Nanobody design against the Dickeya acyl carrier protein

The helical stretch of the Dickeya acyl carrier protein from Pro57 to Ala63 gives a binder few side chains to grip. Its glycine and alanines leave the backbone accessible, with the ring of Phe61 standing among them and Leu31 and His68 nearby. The chemical problem is to cover a largely nonpolar surface while providing partners for its polar backbone groups. All structures and effects described here come from computer prediction, and none has been measured.

Target sequence: MMSINHVETQILHHWRDIMKNAELNAMDSFLTQGGNSLHLIKLAALLSKTLDQHVSPGEIFAAGSVRHLAQHLMEKAQ

Starting nanobody: EVQLVESGGGLVQAGGSLRLSCVASGITLSDRVTAWYRQPPGNERDWVATIYRSILFYADSVKGRFTVSRDNAKNTLYLQMNSLEPEDTATYYCWDNRERIWGQGTLVTVSS

Backbone model:
């Protein structure tokens, strides 16, 4: 079972890579940090593959940040 | 004060339909990311649908049966639920990701 810290770290790694911005933090808003719908759709595809569970772009949009997305995905796995 | 107020829940037979409403006050829903979640009895909250401008996303379990929409003039988010199944029984919540707030929820019970 993955920990919430591990899930958060994985999401943040992918987000930083997509945005080419190593300074992004877990509480930063996806959309206000220059993210657009295509970035979030790509993030969903990467997370679905690397976390071995389906992650919809809609979940990412709704969560709004890496921290909240990690919380959501951990709750979903329970 | 920012509030989201869900309504429209109730008891319905399987195969039936319900339309849920979420009226927002203190914020304007246009141009925001808003979503529906549901919490089945004894279980964790689960994502149902998201709307952002003209972009719509649905959980696989509700695709083709549920439709999310927004009426900007009424500042209201809707969830049209068709072909309801007992597994859809839950308290339904609307969510605004900017304010990070939930409504009080509205209970939907689908009987077989």
């Amino acid at each position: 079972m993955m920990s919430i810290n591990h899930v958060e770290t994985q999401i943040l790694h992918h987000w930083r890579d997509i945005m080419k911005n190593a300074e992004l933090n877990a509480m930063d808003s996806f959309l206000t940090q220059g993210g657009n719908s295509l970035h979030l759709i790509k993030l969903a595809a990467l997370l679905s593959k690397t976390l071995d569970q389906h992650v919809s772009p809609g979940e990412i949009f709704a969560a709004g940040s890496v921290r909240h997305l990690a919380q959501h995905l951990m709750e979903k796995a329970q | 004060e920012v509030q989201l107020v869900e309504s429209g829940g109730g008891l319905v037979q399987a195969g039936g339909s319900l339309r849920l409403s979420c009226v927002a006050s203190g914020i304007t829903l246009s141009d925001r990311v808003t979503a529906w979640y549901r919490q089945p009895p004894g279980n964790e909250r689960d994502w149902v649908a998201t709307i952002y401008r003209s972009i719509l996303f649905y959980a696989d379990s509700v695709k083709g049966r549920f439709t999310v929409s927004r009426d900007n003039a009424k500042n209201t988010l809707y969830l049209q639920m068709n072909s309801l199944e007992p597994e859809d029984t839950a308290t339904y919540y609307c969510w605004d990701n900017r304010e990070r707030i939930w409504g009080q929820g509205t209970l939907v019970t689908v009987s077989s």

Numbering runs sequentially along each chain, without an antibody scheme. In the starting model, the nanobody's Val33 (CDR1), Tyr52 and Phe57 (CDR2) gather around target Phe61. Its Thr50, Trp95 and Asn97 hydrogen bond to the target backbone, and Arg100 reaches target His68. Framework residues Tyr37, Glu44 and Trp47 add packing. Substitutions are always in the nanobody, and each round is compared with the baseline, the best design up to that point.

Round 1 changes Val33 to Phe and Asn97, in CDR3, to His. Predicted affinity decreases sharply. In the baseline, Val33 rests against target Phe61 while Asn97 hydrogen bonds to that residue's backbone. Two added rings may crowd this spot, but the variant has no reliable pose in which to check.

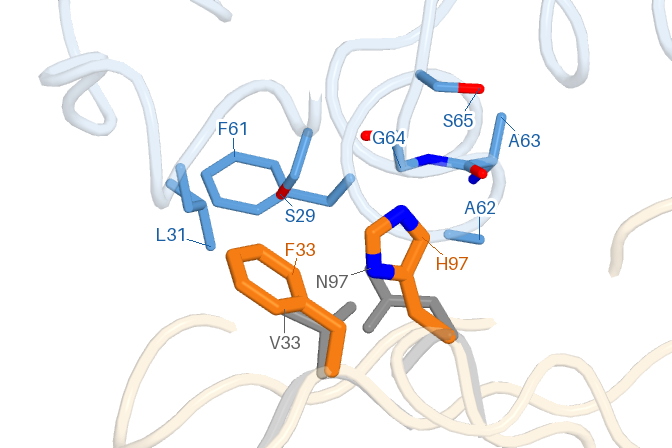
Asn97 to His and Val33 to Phe are overlaid on the earlier pose near target Phe61 and Ala62, with old side chains gray, new ones orange and target residues blue. In every panel, a dashed line is a polar contact in that particular model; only those that persist from model to model count as bonds in the text.

Round 2 combines Val33 to Thr, Tyr52 to Ser, Phe57 to Tyr and Trp95 to Gln, and is predicted to bind far more weakly. The original residues cover target Leu31, Pro57, Gly58, Phe61 and Ala62. Every replacement is more polar, so lost hydrophobic packing is a plausible reason that the model cannot place the variant with confidence.

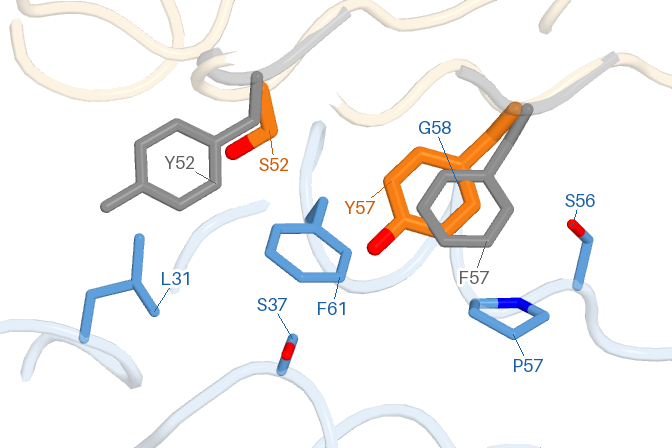
Phe57 to Tyr and Tyr52 to Ser are overlaid on the earlier pose beside target Leu31, Pro57 and Phe61.

Round 3 takes Tyr52 to Glu and Phe57 to Tyr. The predicted loss of affinity is large, and the binding mode becomes uncertain. Glutamate would bring a charge to where Tyr52 meets target Leu31 and Phe61, which is probably costly, though the added hydroxyl at 57 may also matter.

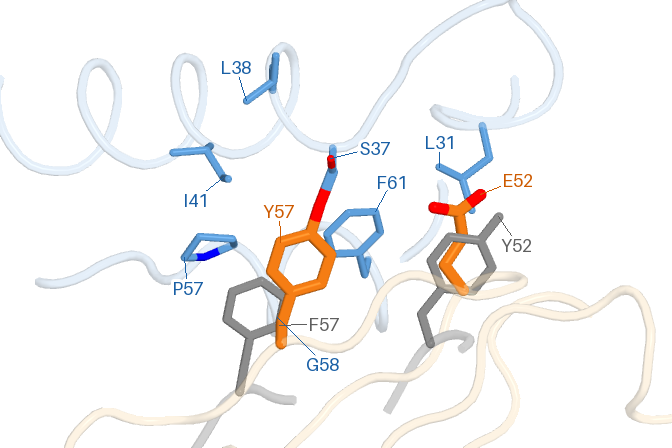
Phe57 to Tyr and Tyr52 to Glu are shown with target Leu31, Pro57 and Phe61.

With Ala35 to Gly, Phe57 to Met, Asn97 to Tyr and Arg100 to Thr, round 4 is predicted to bind much more weakly. No dependable pose emerges. The set removes the ring lying on target Pro57, Gly58 and Phe61, the methyl grazing Ala62, and the hydrogen-bonding partners of the Phe61 backbone and His68. Any of these losses could contribute.

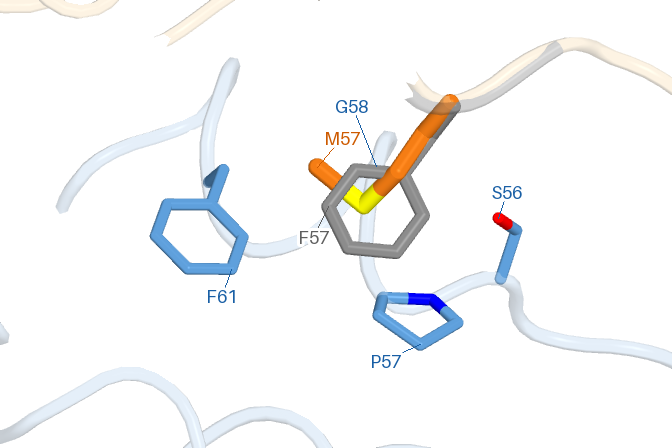
Phe57 to Met is overlaid on the earlier pose next to target Pro57, Gly58 and Phe61.

Round 5 pairs Tyr52 to Val with Asn97 to Thr, and predicted affinity increases. Val52 keeps the contact with target Phe61 but no longer reaches Leu31. Where Asn97 bonded to the backbone of Phe61, Thr97 bonds to that of Ala62 and also packs against it, a double role that suits a side chain with both a hydroxyl and a methyl. The nanobody's Arg100 gains a hydrogen bond to the target's Ala63 backbone. The new CDR3 contacts offer a likely explanation, although neither substitution is tested alone. Both enter the baseline.

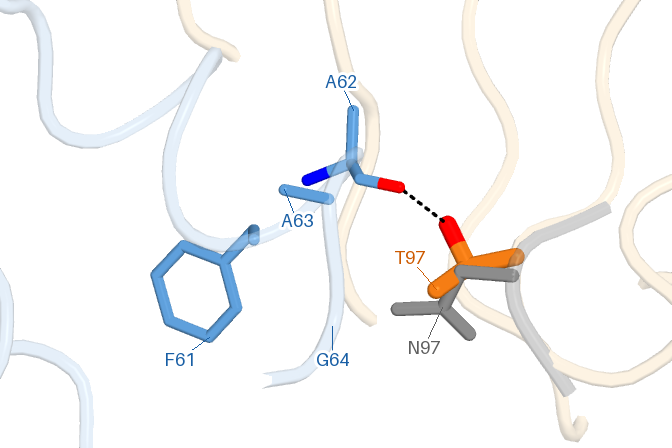
Asn97 to Thr is shown with target Phe61, Ala62, Ala63 and Gly64.

In round 6, Val52 to His and Arg98 to Gln give a design predicted to bind more weakly. His52 touches target Leu31 instead of Phe61, and position 98 in CDR3 has no lasting target contact with either side chain. Losing the packing on Phe61 may be the cost. The baseline is unchanged.

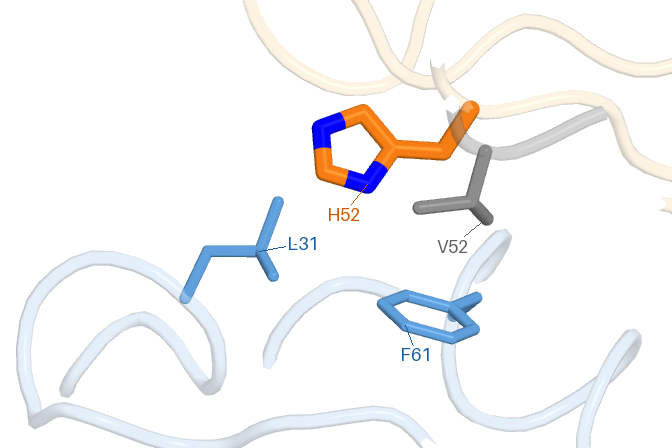
Val52 to His is shown with target Leu31 and Phe61.

Round 7 makes Phe57 to Val and Arg100 to Met. Predicted affinity falls steeply, leaving no trustworthy pose. Valine is probably too short to span target Pro57, Gly58 and Phe61 as the ring does, and methionine cannot reproduce arginine's hydrogen bonds to Ala63 and His68.

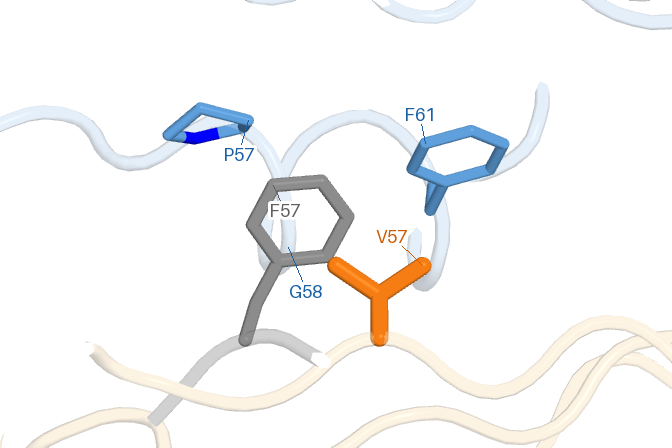
Phe57 to Val is shown with target Pro57, Gly58 and Phe61.

Round 8 brings Val33 to Thr, Ala35 to Ser, Ile55 to Phe and Arg100 to Leu, and is expected to bind far more weakly. Hydroxyls arrive beside target Phe61 and Ala62, a ring replaces the CDR2 residue that brushes Ser37, and the donor to Ala63 and His68 disappears. Without a settled pose, these effects cannot be told apart.

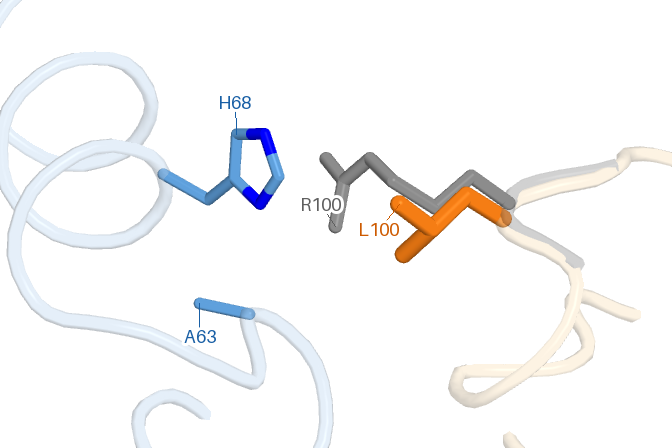
Arg100 to Leu is overlaid on the earlier pose near target Ala63 and His68.

Round 9 combines Thr34 to Asn, Val52 to His, Leu56 to Ile and Arg98 to Gln. The design is predicted to bind more tightly, and all four substitutions are carried forward. His52 now packs against both Leu31 and Phe61 of the target, whereas Val52 reaches only Phe61. Positions 34, 56 and 98 make no sustained contact before or after. The only differences from round 6 are Asn34 in CDR1 and Ile56 in CDR2, so one or both appear to help indirectly, perhaps by adjusting how the loops present the histidine.

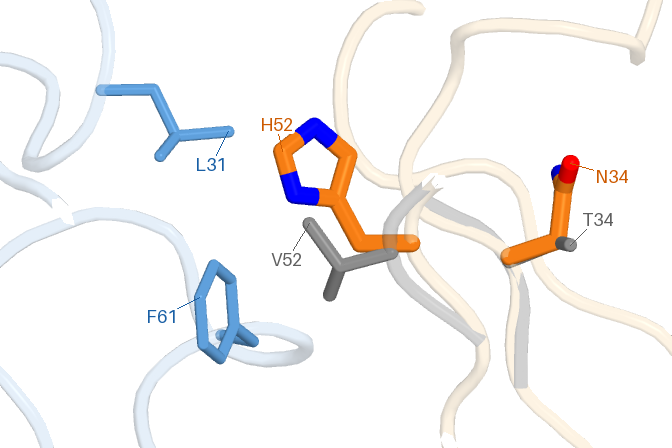
Val52 to His and Thr34 to Asn are shown with target Leu31 and Phe61.

Round 10 returns two positions to their starting residues, His52 to Tyr and Ile56 to Leu. Predicted affinity decreases greatly. Tyr52 touches the same target residues as the histidine, Leu31 and Phe61, and position 56 still has no steady contact. The contacts do not explain this result.

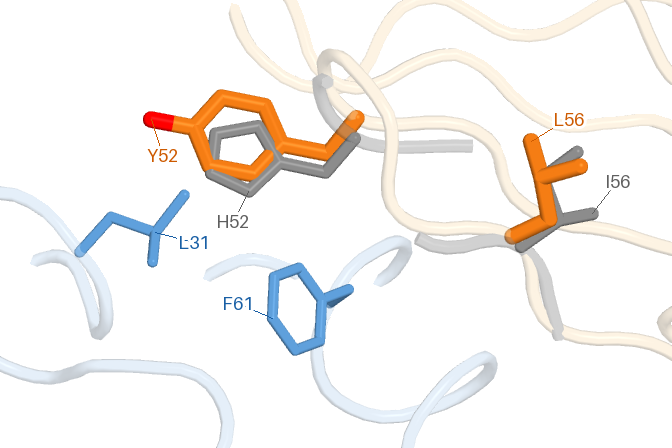
His52 to Tyr and Ile56 to Leu are shown with target Leu31 and Phe61.

Round 11 introduces Thr50 to Arg, His52 to Tyr, Phe57 to Lys and Trp95 to Tyr. Much weaker binding is predicted, with no well-defined pose. Thr50 in CDR2 normally sits against target Gly58 and bonds to its backbone, with Phe57 alongside. Long cationic chains seem poorly suited to that close, uncharged surface, and replacing Trp95 also puts its bond to the Ala62 backbone at risk.

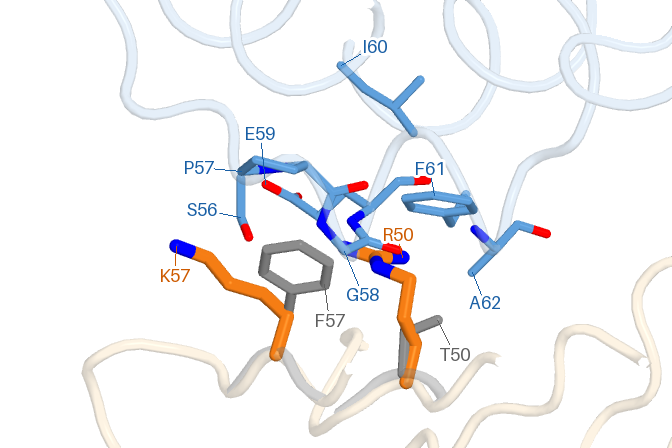
Thr50 to Arg and Phe57 to Lys are overlaid on the earlier pose around target Pro57, Gly58 and Phe61.

Thr50 to Ser, Ile55 to Arg, Thr97 to Val and Arg100 to Ile make up round 12, which shows a large decrease in predicted affinity. The model finds no convincing arrangement. Valine has threonine's shape but lacks a hydroxyl for the target's Ala62 backbone, and isoleucine offers no donor to Ala63 or His68. The methyl lost near Gly58 and the charge added near Ser37 may contribute too.

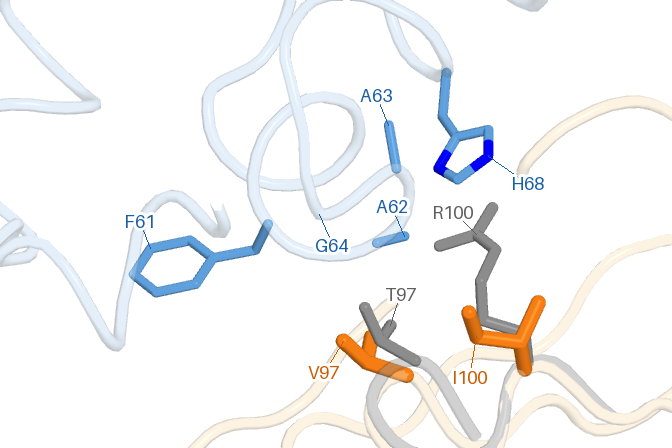
Thr97 to Val and Arg100 to Ile are overlaid on the earlier pose beside target Ala62, Ala63 and His68.

Round 13 changes Val33 to Trp and His52 to Phe, and the nanobody is predicted to bind far more weakly. Both original residues touch target Phe61. Larger aromatics might in principle stack on it, but the pose becomes unreliable, which suggests too little room, particularly for tryptophan.

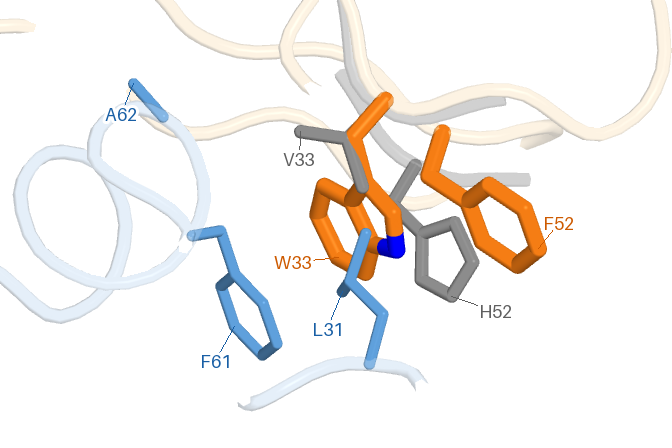
Val33 to Trp and His52 to Phe are shown with target Leu31, Phe61 and Ala62.

For round 14, the substitutions are Thr50 to Val, His52 to Leu, Phe57 to Leu and Arg100 to His. Predicted affinity drops heavily and the placement is uncertain. The set gives up the hydroxyl that bonds to target Gly58, two rings that meet Phe61, and arginine's reach toward Ala63 and His68. Nonpolar character alone seems a poor substitute for these features.

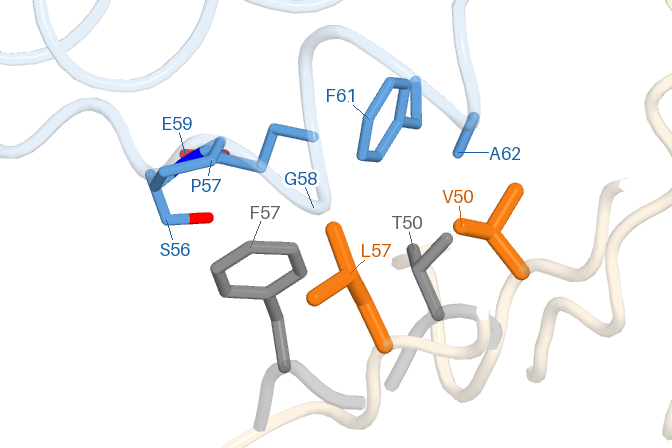
Phe57 to Leu and Thr50 to Val are shown with target Pro57, Gly58 and Phe61.

Round 15 makes two conservative substitutions, Ile55 to Leu and Arg100 to Lys. It is predicted to bind much more weakly. Leu55 still skims target Ser37 and now also skims Phe61. Lys100 stays against His68 but loses the hydrogen bonds to it and to the Ala63 backbone. Since the charge is preserved, arginine's broad guanidinium group, which can donate in several directions, probably matters, though Leu55 may share responsibility.

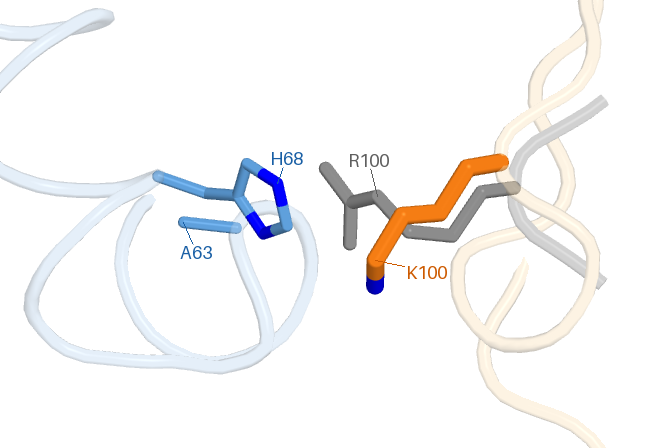
Arg100 to Lys is shown with target Ala63 and His68.

Round 16 takes Val33 to Met, Phe57 to Tyr, Thr97 to Leu and Arg100 to Thr. Affinity is predicted to decrease by a wide margin, and no pose is dependable. Leucine cannot hydrogen bond through its side chain to target Ala62, threonine is probably too short to bridge Ala63 and His68, and two residues that pack against Phe61 change as well.

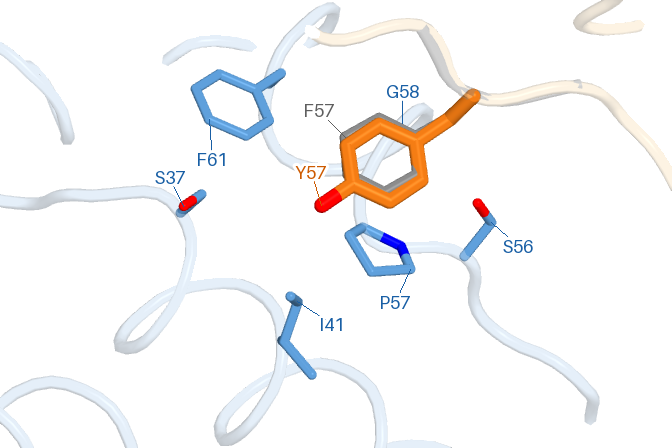
Phe57 to Tyr is overlaid on the earlier pose near target Pro57, Gly58 and Phe61.

In round 17, Ala35 to Gly accompanies Arg100 to Lys, and predicted binding is far weaker. The lysine may again miss the hydrogen bonds to target Ala63 and His68. Unlike round 15, this variant has no clear pose, so glycine may do further harm by removing a light contact with Ala62 or by loosening the nanobody's strand.

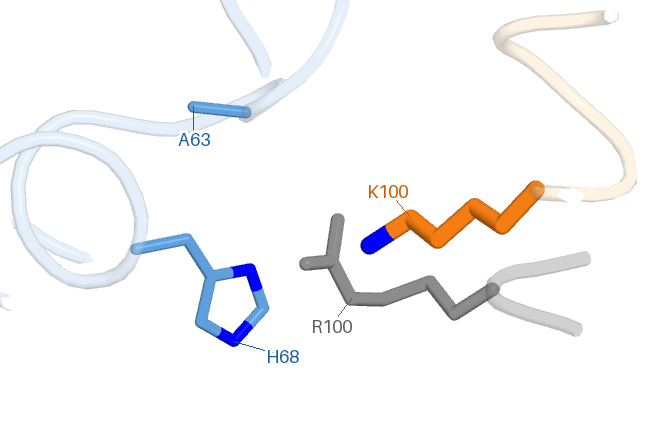
Arg100 to Lys is shown with target Ala63 and His68.

Round 18 combines Val33 to Thr, Ala35 to Pro, Thr97 to Gln and Arg100 to Leu. A large fall in affinity is predicted, with the binding mode unresolved. Proline may distort the strand, threonine adds polarity beside target Phe61, glutamine may overshoot the Ala62 backbone, and leucine cannot replace arginine's bonds to Ala63 and His68.

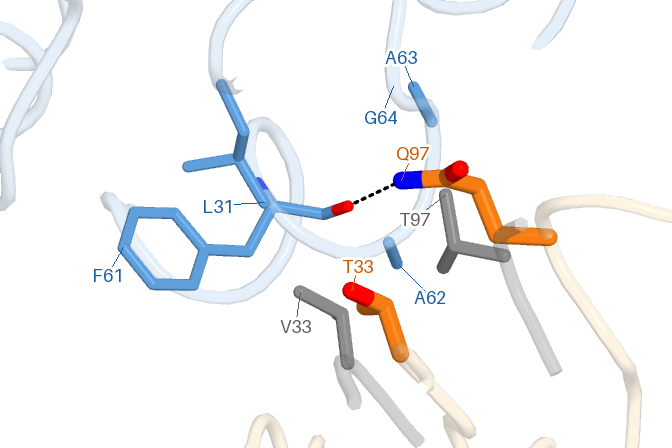
Thr97 to Gln and Val33 to Thr are overlaid on the earlier pose near target Phe61 and Ala62.

The best design overall is that of round 9, which differs from the start by Thr34 to Asn, Tyr52 to His, Leu56 to Ile, Asn97 to Thr and Arg98 to Gln. It is predicted to bind far more tightly than the starting nanobody, although confidence in its modelled interface is only moderate.

Final nanobody: EVQLVESGGGLVQAGGSLRLSCVASGITLSDRVNAWYRQPPGNERDWVATIHRSIIFYADSVKGRFTVSRDNAKNTLYLQMNSLEPEDTATYYCWDTQERIWGQGTLVTVSS

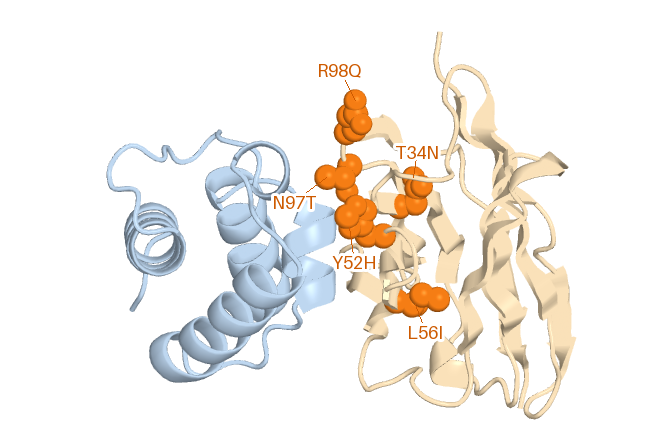
The whole final complex is shown with the target pale blue, the nanobody pale orange and the side chains that differ from the start as orange spheres.

Every round changes several residues, so the preferences at single positions are inferences. The predictions favor a nanobody that surrounds target Phe61 with a compact nonpolar residue at 33 (Val), a phenyl ring at 57 that also covers Pro57 and Gly58, and a residue at 52 that keeps contact with Phe61. Histidine there also reaches Leu31, and is favored when accompanied by Asn34 and Ile56. Framework Tyr37 and Trp47, which are never varied, cover target Ala62 and Ser56, Gly58 and Glu59, respectively.

The predictions also favor well-placed hydrogen bond donors for the target backbone: nanobody Thr50 for Gly58, Trp95 and Thr97 for Ala62, and Arg100 for Ala63 as well as His68. They argue against combinations that put bulk at 33, charge at 50, 52 or 57, or nonpolar residues in place of these donors. Every variant that replaces Phe57 or Arg100 is predicted to bind far more weakly, even when the replacement is as close as tyrosine or lysine.